The target was glyoxalase.

Target sequence: MTQKIRSLRPFIGAKDYAVSRSFYRAFGFTEIVLSSAMSLFTLGGVSFYLQDAYVADWVDNTMLFLEVEDVEQYWQELTALDLPGRFSGVKLVPIREEVWGREGFVHDPAGVLWHIGEFNQG

Starting binder sequence: MRVRVDVDSLDGYLFIIITFTDDDGNEYIMSVVAAVSSSVSDENLRAFIERLKEYALERVEWRRRQ

Predicted complex (target, then binder):
């Protein structure tokens, strides 16, 4: 293989597309609108597509993991946004200790699970 | 229930597919996309994957009860 891979972008569905768009903008992603039914969301070097389609099995069978440099600071900033109070269905599960590091959970408005974590120095 | 884990890496990402197979041969799949630094040790990465299997099993068991 001589081609270098440029990126990997998961596709994430939305139950209420307008609500999910607003959620991911508040979550900190920059939105690039691609069509009436799809946007690219970018934060740093991480990107995903949000699509106006909902299939419960896609949500139930997918997890995402976002590694951050300082999960305690990230979590404080995230909590201050009051996303659960602003978006129906959104849940934040506080940081917990793991053998490998620390992580908290975010459930988006459609139920998509994001792990936000920091690995132990190794 | 049997478990199989398939891991592919792509510059800065892990794509992890966890497949559970019950005694009747039904398959239940959890897909994980993880943005992970290349500096993470092999030991921490293995522990991370083992923990993901536990979370995935909990979600699969919950769904089977539906």
């Amino acid at each position: 293989m001589t081609q270098k891979i440029r990126s990997l972008r998961p596709f994430i569905g939305a139950k209420d597309y307008a609500v999910s768009r607003s959620f991911y903008r508040a979550f900190g992603f920059t939105e690039i609108v691609l069509s009436s039914a799809m946007s690219l969301f970018t934060l740093g070097g991480v990107s995903f597509y949000l699509q106006d389609a909902y299939v419960a099995d896609w949500v139930d069978n997918t997890m995402l993991f976002l590694e951050v440099e300082d999960v305690e600071q990230y979590w404080q900033e995230l909590t201050a946004l009051d996303l659960p109070g602003r978006f129906s269905g959104v849940k934040l599960v506080p940081i917990r200790e793991e053998v490998w590091g620390r992580e908290g959970f975010v459930h988006d408005p459609a139920g998509v699970l994001w792990h936000i974590g920091e690995f132990n120095q190794g | 229930m049997r478990v199989r884990v398939d891991v592919d890496s792509l510059d800065g990402y892990l794509f992890i597919i966890i497949t559970f197979t019950d005694d009747d041969g039904n398959e239940y799949i959890m897909s994980v996309v993880a943005a992970v630094s290349s500096s993470v040790s092999d030991e921490n990465l293995r522990a991370f994957i083992e923990r993901l299997k536990e979370y995935a099993l909990e979600r699969v068991e919950w769904r089977r009860r539906q």

All structures and binding outcomes here were predicted by computation, and none was measured.

## Mutant 1

Changing binder Val36 to Arg, in the third strand, was expected to hurt, and the starting design remained the incumbent. Valine had rested against target Phe65 and Phe119, whereas the mutant could not be placed reliably. A long, charged side chain probably suited that aromatic patch poorly.

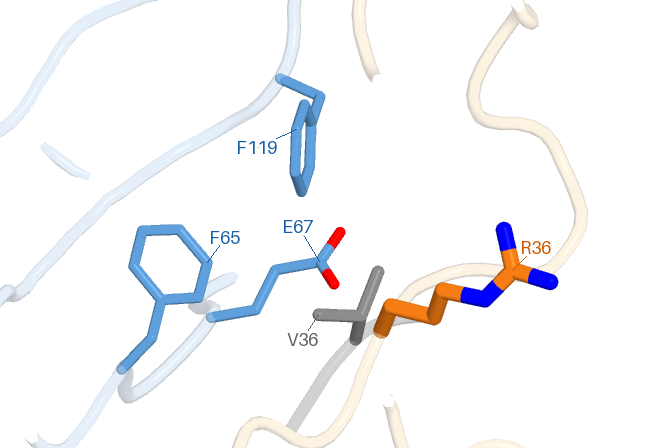
Binder Val36 to Arg, with the old side chain in gray, the new one in orange, and target Phe65, Glu67 and Phe119 in blue. In every panel, a dashed line is a polar contact in that particular model; the discussion ignores those that don't recur across predictions.

## Mutant 2

Ala34 to Ser, in the same binder strand, scored below the incumbent and was dropped. The alanine methyl had touched target Phe65, and with serine no dependable complex emerged. Burying a hydroxyl against the ring without a hydrogen-bond partner may have been costly.

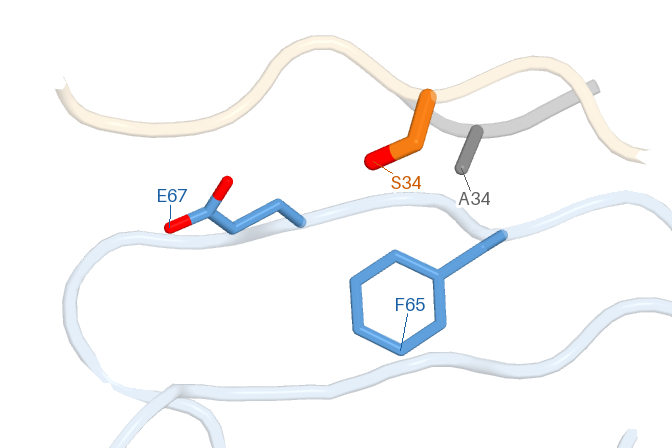
Binder Ala34 to Ser, beside target Phe65 and Glu67.

## Mutant 3

Binder Ala35 to Trp, also in the third strand, scored above the incumbent and replaced it. Alanine had offered only backbone hydrogen bonds to target Phe65 and Glu67. Tryptophan kept these and laid its rings against target Pro10, Val46, Leu64 and Trp114, probably filling a hydrophobic space that a methyl could not. Elsewhere, binder Tyr13 gained contact with target Ser7, while binder Ser41 eased away from target Gly122.

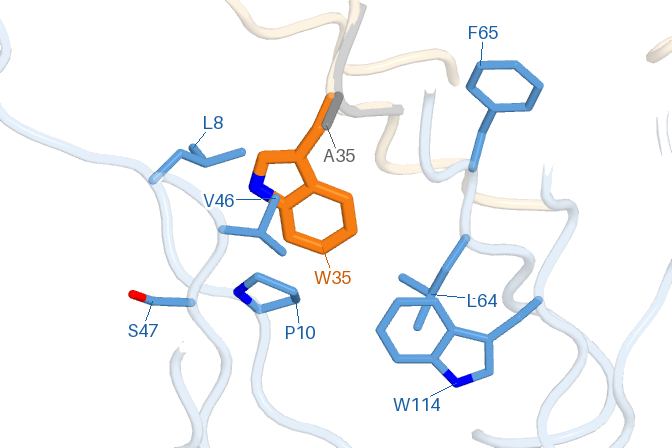
Binder Ala35 to Trp, among target residues including Pro10, Val46, Leu64 and Trp114.

## Mutant 4

Val32 to Leu in the binder's third strand was paired with Ala47 to Tyr in its helix. The mutant scored far below the incumbent and was discarded. Valine had contacted target Met63, and alanine had sat by target Val99. The new complex was too uncertain to interpret, though either larger side chain might have crowded the interface.

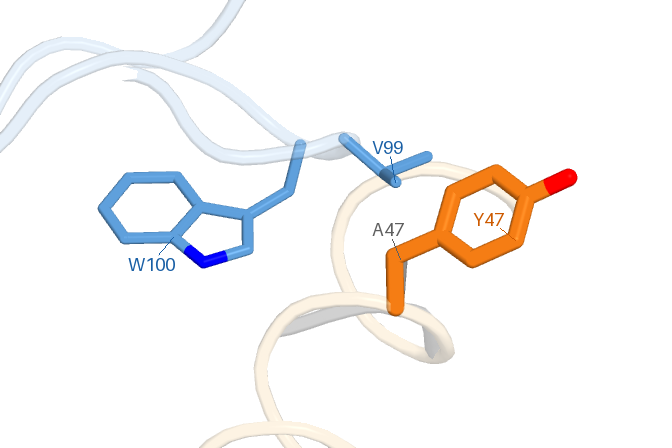
Binder Ala47 to Tyr, near target Val99 and Trp100.

## Mutant 5

Binder Val36 to Leu was expected to hurt and was not kept. Leucine met the same target residues, Phe65 and Phe119. Binder Trp35 also gained packing against target Phe65, and binder Tyr13 a hydrogen bond to the backbone of target Gly45. These contacts did not explain the decline, although valine's greater preference for strands could have mattered.

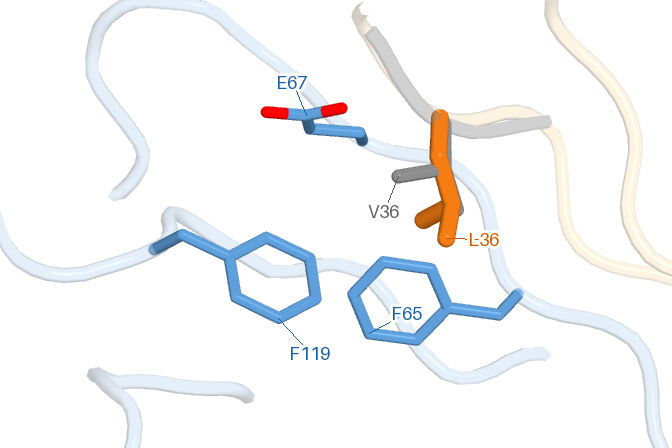
Binder Val36 to Leu, with target Phe65, Glu67 and Phe119.

## Mutant 6

Tyr13 to Phe in the binder's second strand, together with Arg63 to Tyr in its helix, scored below the incumbent, which stayed. Tyr13 had lain against target Ser7 and Leu8, but phenylalanine found no lasting contact. Arg63 had formed a salt bridge with target Asp57, touched Asp60 and hydrogen-bonded to Asn61, whereas tyrosine only grazed Asp57 and Asn61. Either loss could have been responsible.

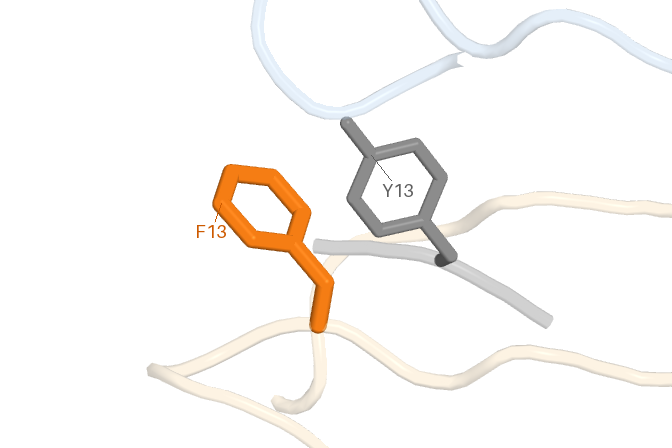
Binder Tyr13 to Phe, with the old binder overlaid on the new pose and no target residue near enough to draw.

## Mutant 7

With Ser31 changed to Met in its third strand, the binder scored about level with the incumbent, so serine stayed. Both residues made backbone hydrogen bonds to target Asn61 and Met63, suggesting that this position worked mainly through its main chain. A new salt bridge between binder Arg59 and target Asp60 brought no evident benefit.

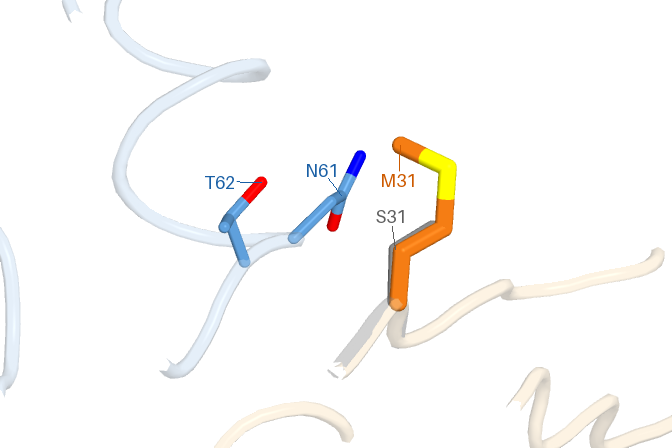
Binder Ser31 to Met, alongside target Asn61 and Thr62.

## Mutant 8

Met30 to Ile, in the binder's third strand, was expected to help and was carried forward. Methionine had touched target Asn61, Thr62 and Met63, and isoleucine retained only Asn61 and Met63. Contacts alone did not account for the gain, but the beta-branched residue may have steadied the strand.

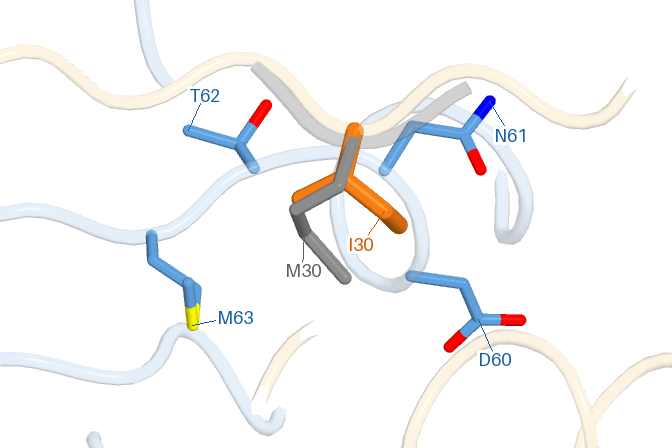
Binder Met30 to Ile, with target Asp60, Asn61, Thr62 and Met63.

## Mutant 9

The binder took Ile29 to Asn in the third strand and Arg63 to Lys in the helix. This pair scored above the incumbent and was adopted. Position 29 only brushed target Asn61 before and after. Lysine preserved the positive charge and the hydrogen bond to target Asn61 but gave up packing against Asp60, and binder Ile30 lost target Met63. The contacts offered no clear reason for the gain, and neither change could be credited alone.

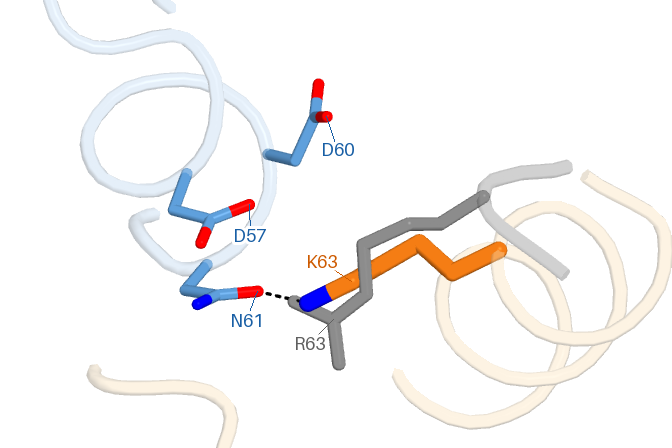
Binder Arg63 to Lys, near target Asp57, Asp60 and Asn61.

## Mutant 10

Phe48 to Val and Arg51 to Tyr, both in the binder helix, were together expected to hurt greatly and were rejected. Valine still reached target Phe65, Trp100 and Phe119, though with less surface to offer than a ring. Tyrosine traded arginine's salt bridge with target Glu98 for a hydrogen bond to Glu103, while lying against Glu98, Trp100 and Glu103. Among other shifts, hydrogen bonds disappeared from binder Tyr55 to target Arg96 and from binder Arg59 to target Thr62. Poorer filling and lost polar pairings may both have contributed.

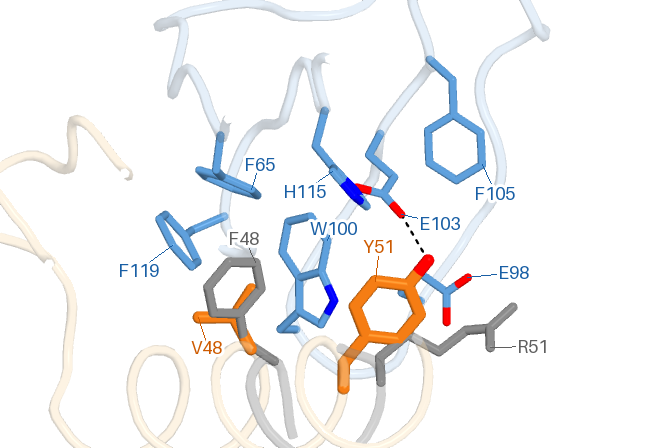
Binder Phe48 to Val and Arg51 to Tyr, with target residues including Phe65, Glu98, Trp100, Glu103 and Phe119.

## Mutant 11

Binder Ala34 to Leu scored far below the incumbent and was set aside. Alanine had fitted against target Phe65, but the leucine mutant had no trustworthy placement. The space probably held little more than a methyl, so extra bulk could have pried the paired binder and target strands apart.

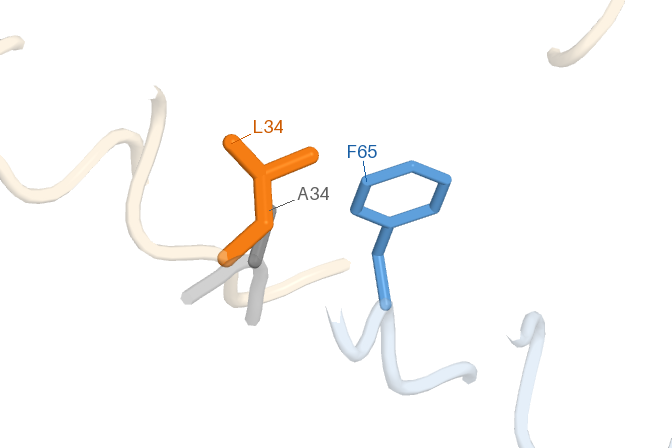
Binder Ala34 to Leu, next to target Phe65.

## Mutant 12

Ser41 to Thr, in the loop before the binder helix, was expected to make little difference, and the incumbent stood. Threonine settled against the target's terminal Gly122, which serine had scarcely reached. That peripheral contact seemed to be worth little.

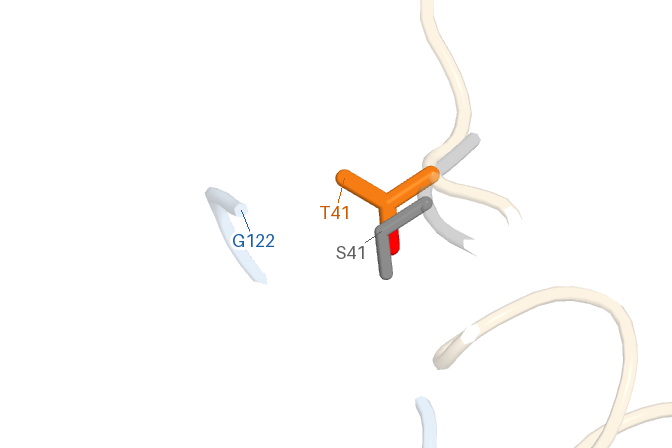
Binder Ser41 to Thr, by target Gly122.

## Mutant 13

Changing binder Phe48 to Leu gave a mutant that scored roughly even with the incumbent, so phenylalanine was retained. Leucine kept the contacts with target Phe65, Trp100 and Phe119, and binder Asn44 also reached Phe119. A sizeable hydrophobic side chain apparently sufficed here without being aromatic.

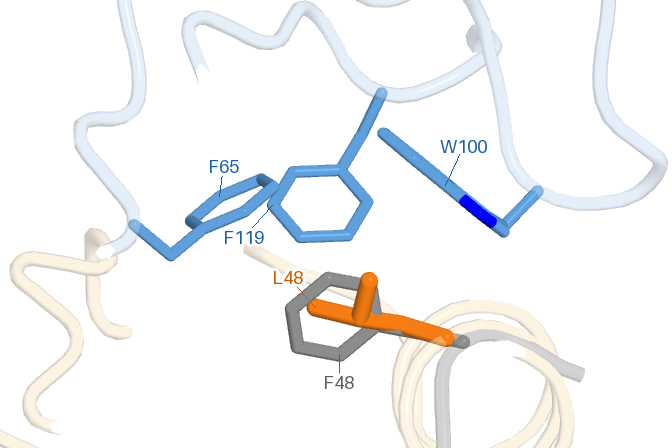
Binder Phe48 to Leu, among target Phe65, Trp100 and Phe119.

## Mutant 14

Asn44 to Leu and Tyr55 to Gln, both in the binder helix, scored above the incumbent and were carried forward together. Leucine stayed against target Trp100 and replaced a hydrogen bond to the Asn120 backbone with packing on that residue. Glutamine kept tyrosine's hydrogen bond to target Glu103 but lost the one to Arg96, along with contacts to Met63, Phe105 and His115. Binder Ile30 and Arg59 now touched target Met63, while binder Ala47 left target Trp100. Leucine may have suited its aromatic neighbor better, but the two changes were not tested separately.

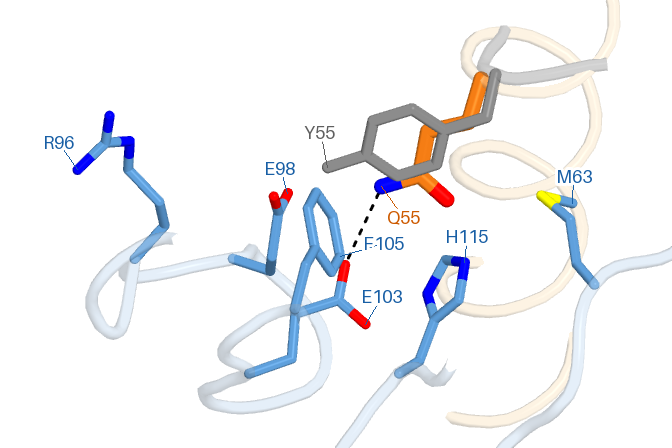
Binder Tyr55 to Gln, with target Met63, Arg96, Glu98, Glu103, Phe105 and His115.

## Mutant 15

Phe15 to Leu in the binder's second strand came with Ile30 to Gln in its third. The combination was expected to help and became the incumbent. Leucine largely withdrew from target Leu8, where phenylalanine had rested. Glutamine remained against target Asn61, released Met63 and hydrogen-bonded to the Asp60 backbone. Binder Leu44 and Leu45 gained contact with target Phe119, while binder Ser37 and Ser38 lost hydrogen bonds to target Glu67. The new bond and helix packing may have outweighed the losses, though each change's share was unknown.

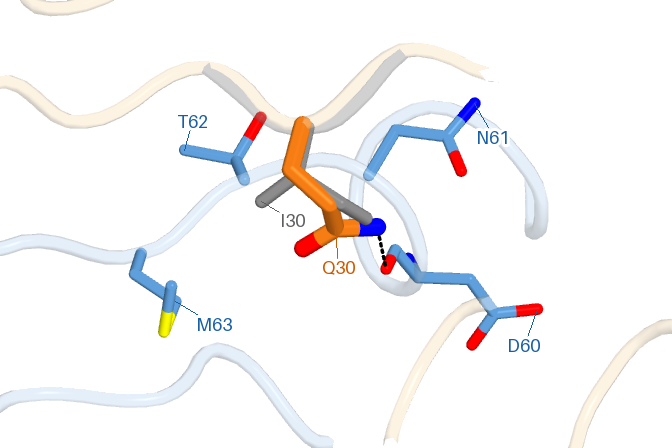
Binder Ile30 to Gln, beside target Asp60, Asn61, Thr62 and Met63.

## Mutant 16

Binder Ala34 to Leu, made this time on the updated incumbent, scored far below it and was dropped. Alanine's contact with target Phe65 again gave way to an unreliable complex. The intervening changes had apparently opened no extra room at this position.

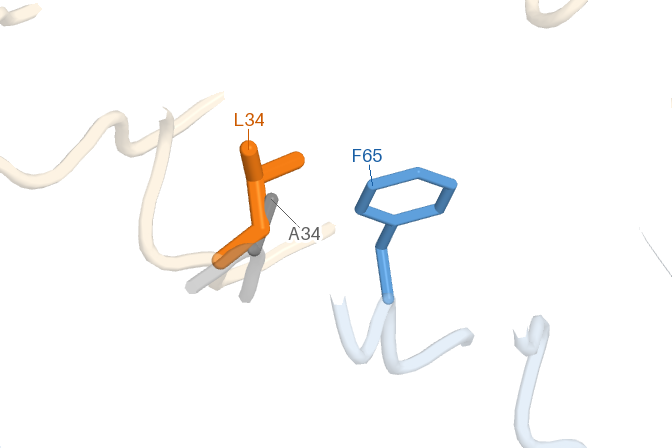
Binder Ala34 to Leu, shown with target Phe65.

## Mutant 17

Together, binder Tyr13 to Ile and Trp35 to Met were expected to hurt severely, and neither was kept. Isoleucine held target Leu8 but lost Ser7. Methionine merely skimmed target Gly45, Phe65 and Glu67, without tryptophan's hydrophobic contacts or its backbone hydrogen bonds. Binder Leu44 and Leu45 also came off target Phe119. Removing the tryptophan anchor plausibly loosened this end of the interface, although the change at position 13 could have contributed.

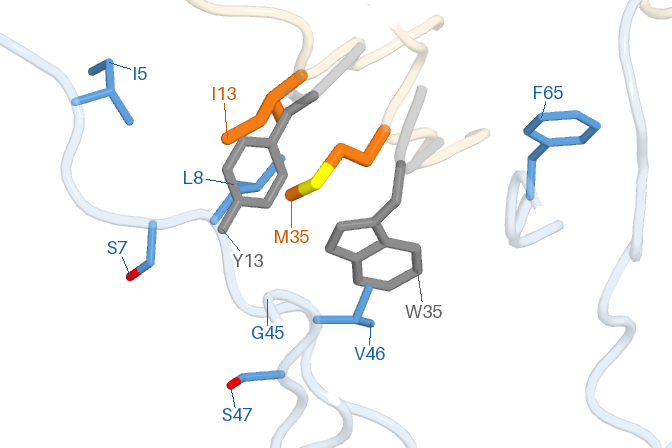
Binder Tyr13 to Ile and Trp35 to Met, with target residues including Ser7, Leu8, Gly45, Val46 and Phe65.

## Mutant 18

Val33 to Leu and Ala34 to Phe, adjacent in the binder's third strand, scored far below the incumbent and were discarded. Valine had contacted target Pro10 and Leu64 while pairing with the backbone of Met63 and Phe65, and alanine had faced Phe65. No credible arrangement was predicted for the mutant. Crowding at position 34 would fit the earlier leucine results there, but the effect of Val33 to Leu was not isolated.

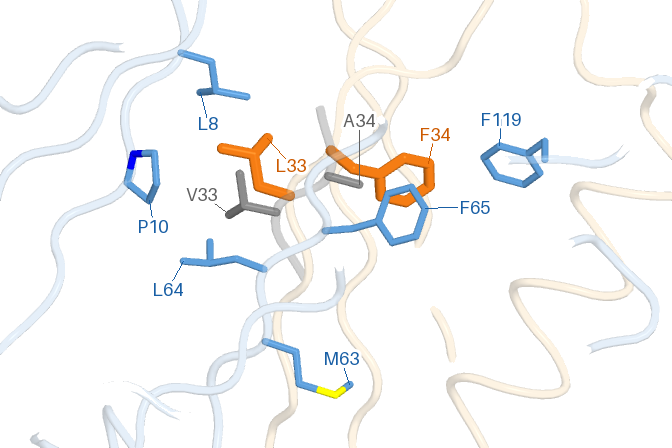
Binder Val33 to Leu and Ala34 to Phe, near target residues including Pro10, Met63, Leu64 and Phe65.

## Mutant 19

Binder Val32 to Tyr and Val33 to Tyr were jointly expected to hurt a great deal, leaving the incumbent in place. Both kept the valines' contacts, with Tyr32 adding target His115 and Tyr33 adding target Thr62. Binder Gln30 gained target Met63, but binder Tyr13 lost target Ser7, and binder Gln30 and Arg59 lost their hydrogen bonds to the target backbone at Asp60 and Thr62, respectively. The larger rings may have won their contacts by displacing their neighbors.

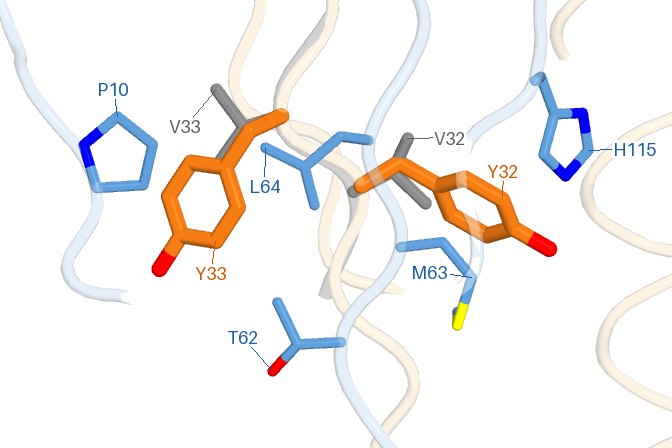
Binder Val32 to Tyr and Val33 to Tyr, with target Pro10, Thr62, Met63, Leu64 and His115.

## The final design

Mutant 15 was the best design overall and scored far above the start. It carried Phe15 to Leu, Ile29 to Asn, Met30 to Gln (by way of Ile), Ala35 to Trp, Asn44 to Leu, Tyr55 to Gln and Arg63 to Lys. Its interface was predicted with confidence.

Final binder sequence: MRVRVDVDSLDGYLLIIITFTDDDGNEYNQSVVAWVSSSVSDELLRAFIERLKEQALERVEWKRRQ

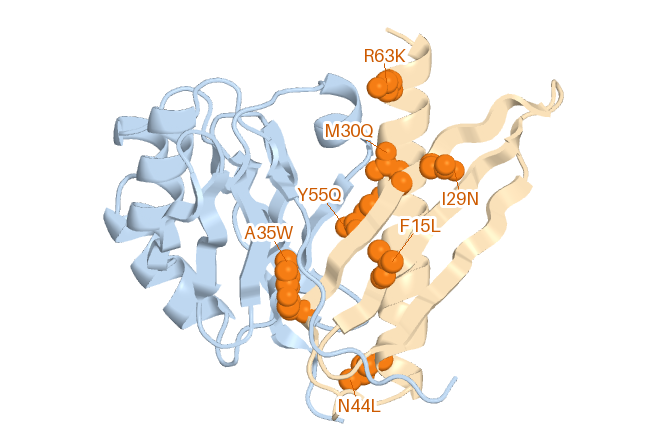
The whole final complex, with the target in pale blue, the binder in pale orange and the side chains that differ from the start as orange spheres.

## What the predictions favored

The predictions favored a binder strand whose positions 31, 33 and 35 paired backbone to backbone with target Asn61, Met63, Phe65 and Glu67. Along it, they preferred tryptophan at 35 to reach target Pro10, Val46, Leu64 and Trp114, a small, nonpolar alanine at 34 against target Phe65, and compact valines at 32, 33 and 36, although 32 and 33 were only varied in paired changes. Binder Leu10 and Tyr13 covered the target loop around Leu8.

On the binder helix, the favored design set hydrophobic residues at 44, 45 and 48 against the patch formed by target Phe65, Trp100 and Phe119, with Phe or Leu serving about equally at 48. Polar partners lay beyond that patch: binder Arg51 met target Glu98, binder Gln55 met target Glu103, and binder Lys63 ended in salt bridges with target Asp57 and Asp60. Binder Gln30 and Arg59 hydrogen-bonded to the target backbone. The individual worth of these polar contacts was not established.

The predictions disfavored bulk or a hydroxyl at binder position 34, and Arg or Leu at 36. They also went against paired changes that enlarged Val32 or Val33, replaced Tyr13 or Trp35, or removed the positive charge at 51 or 63. Extra contacts alone did not reliably improve predicted binding, and the fit of each side chain to its space appeared to matter more.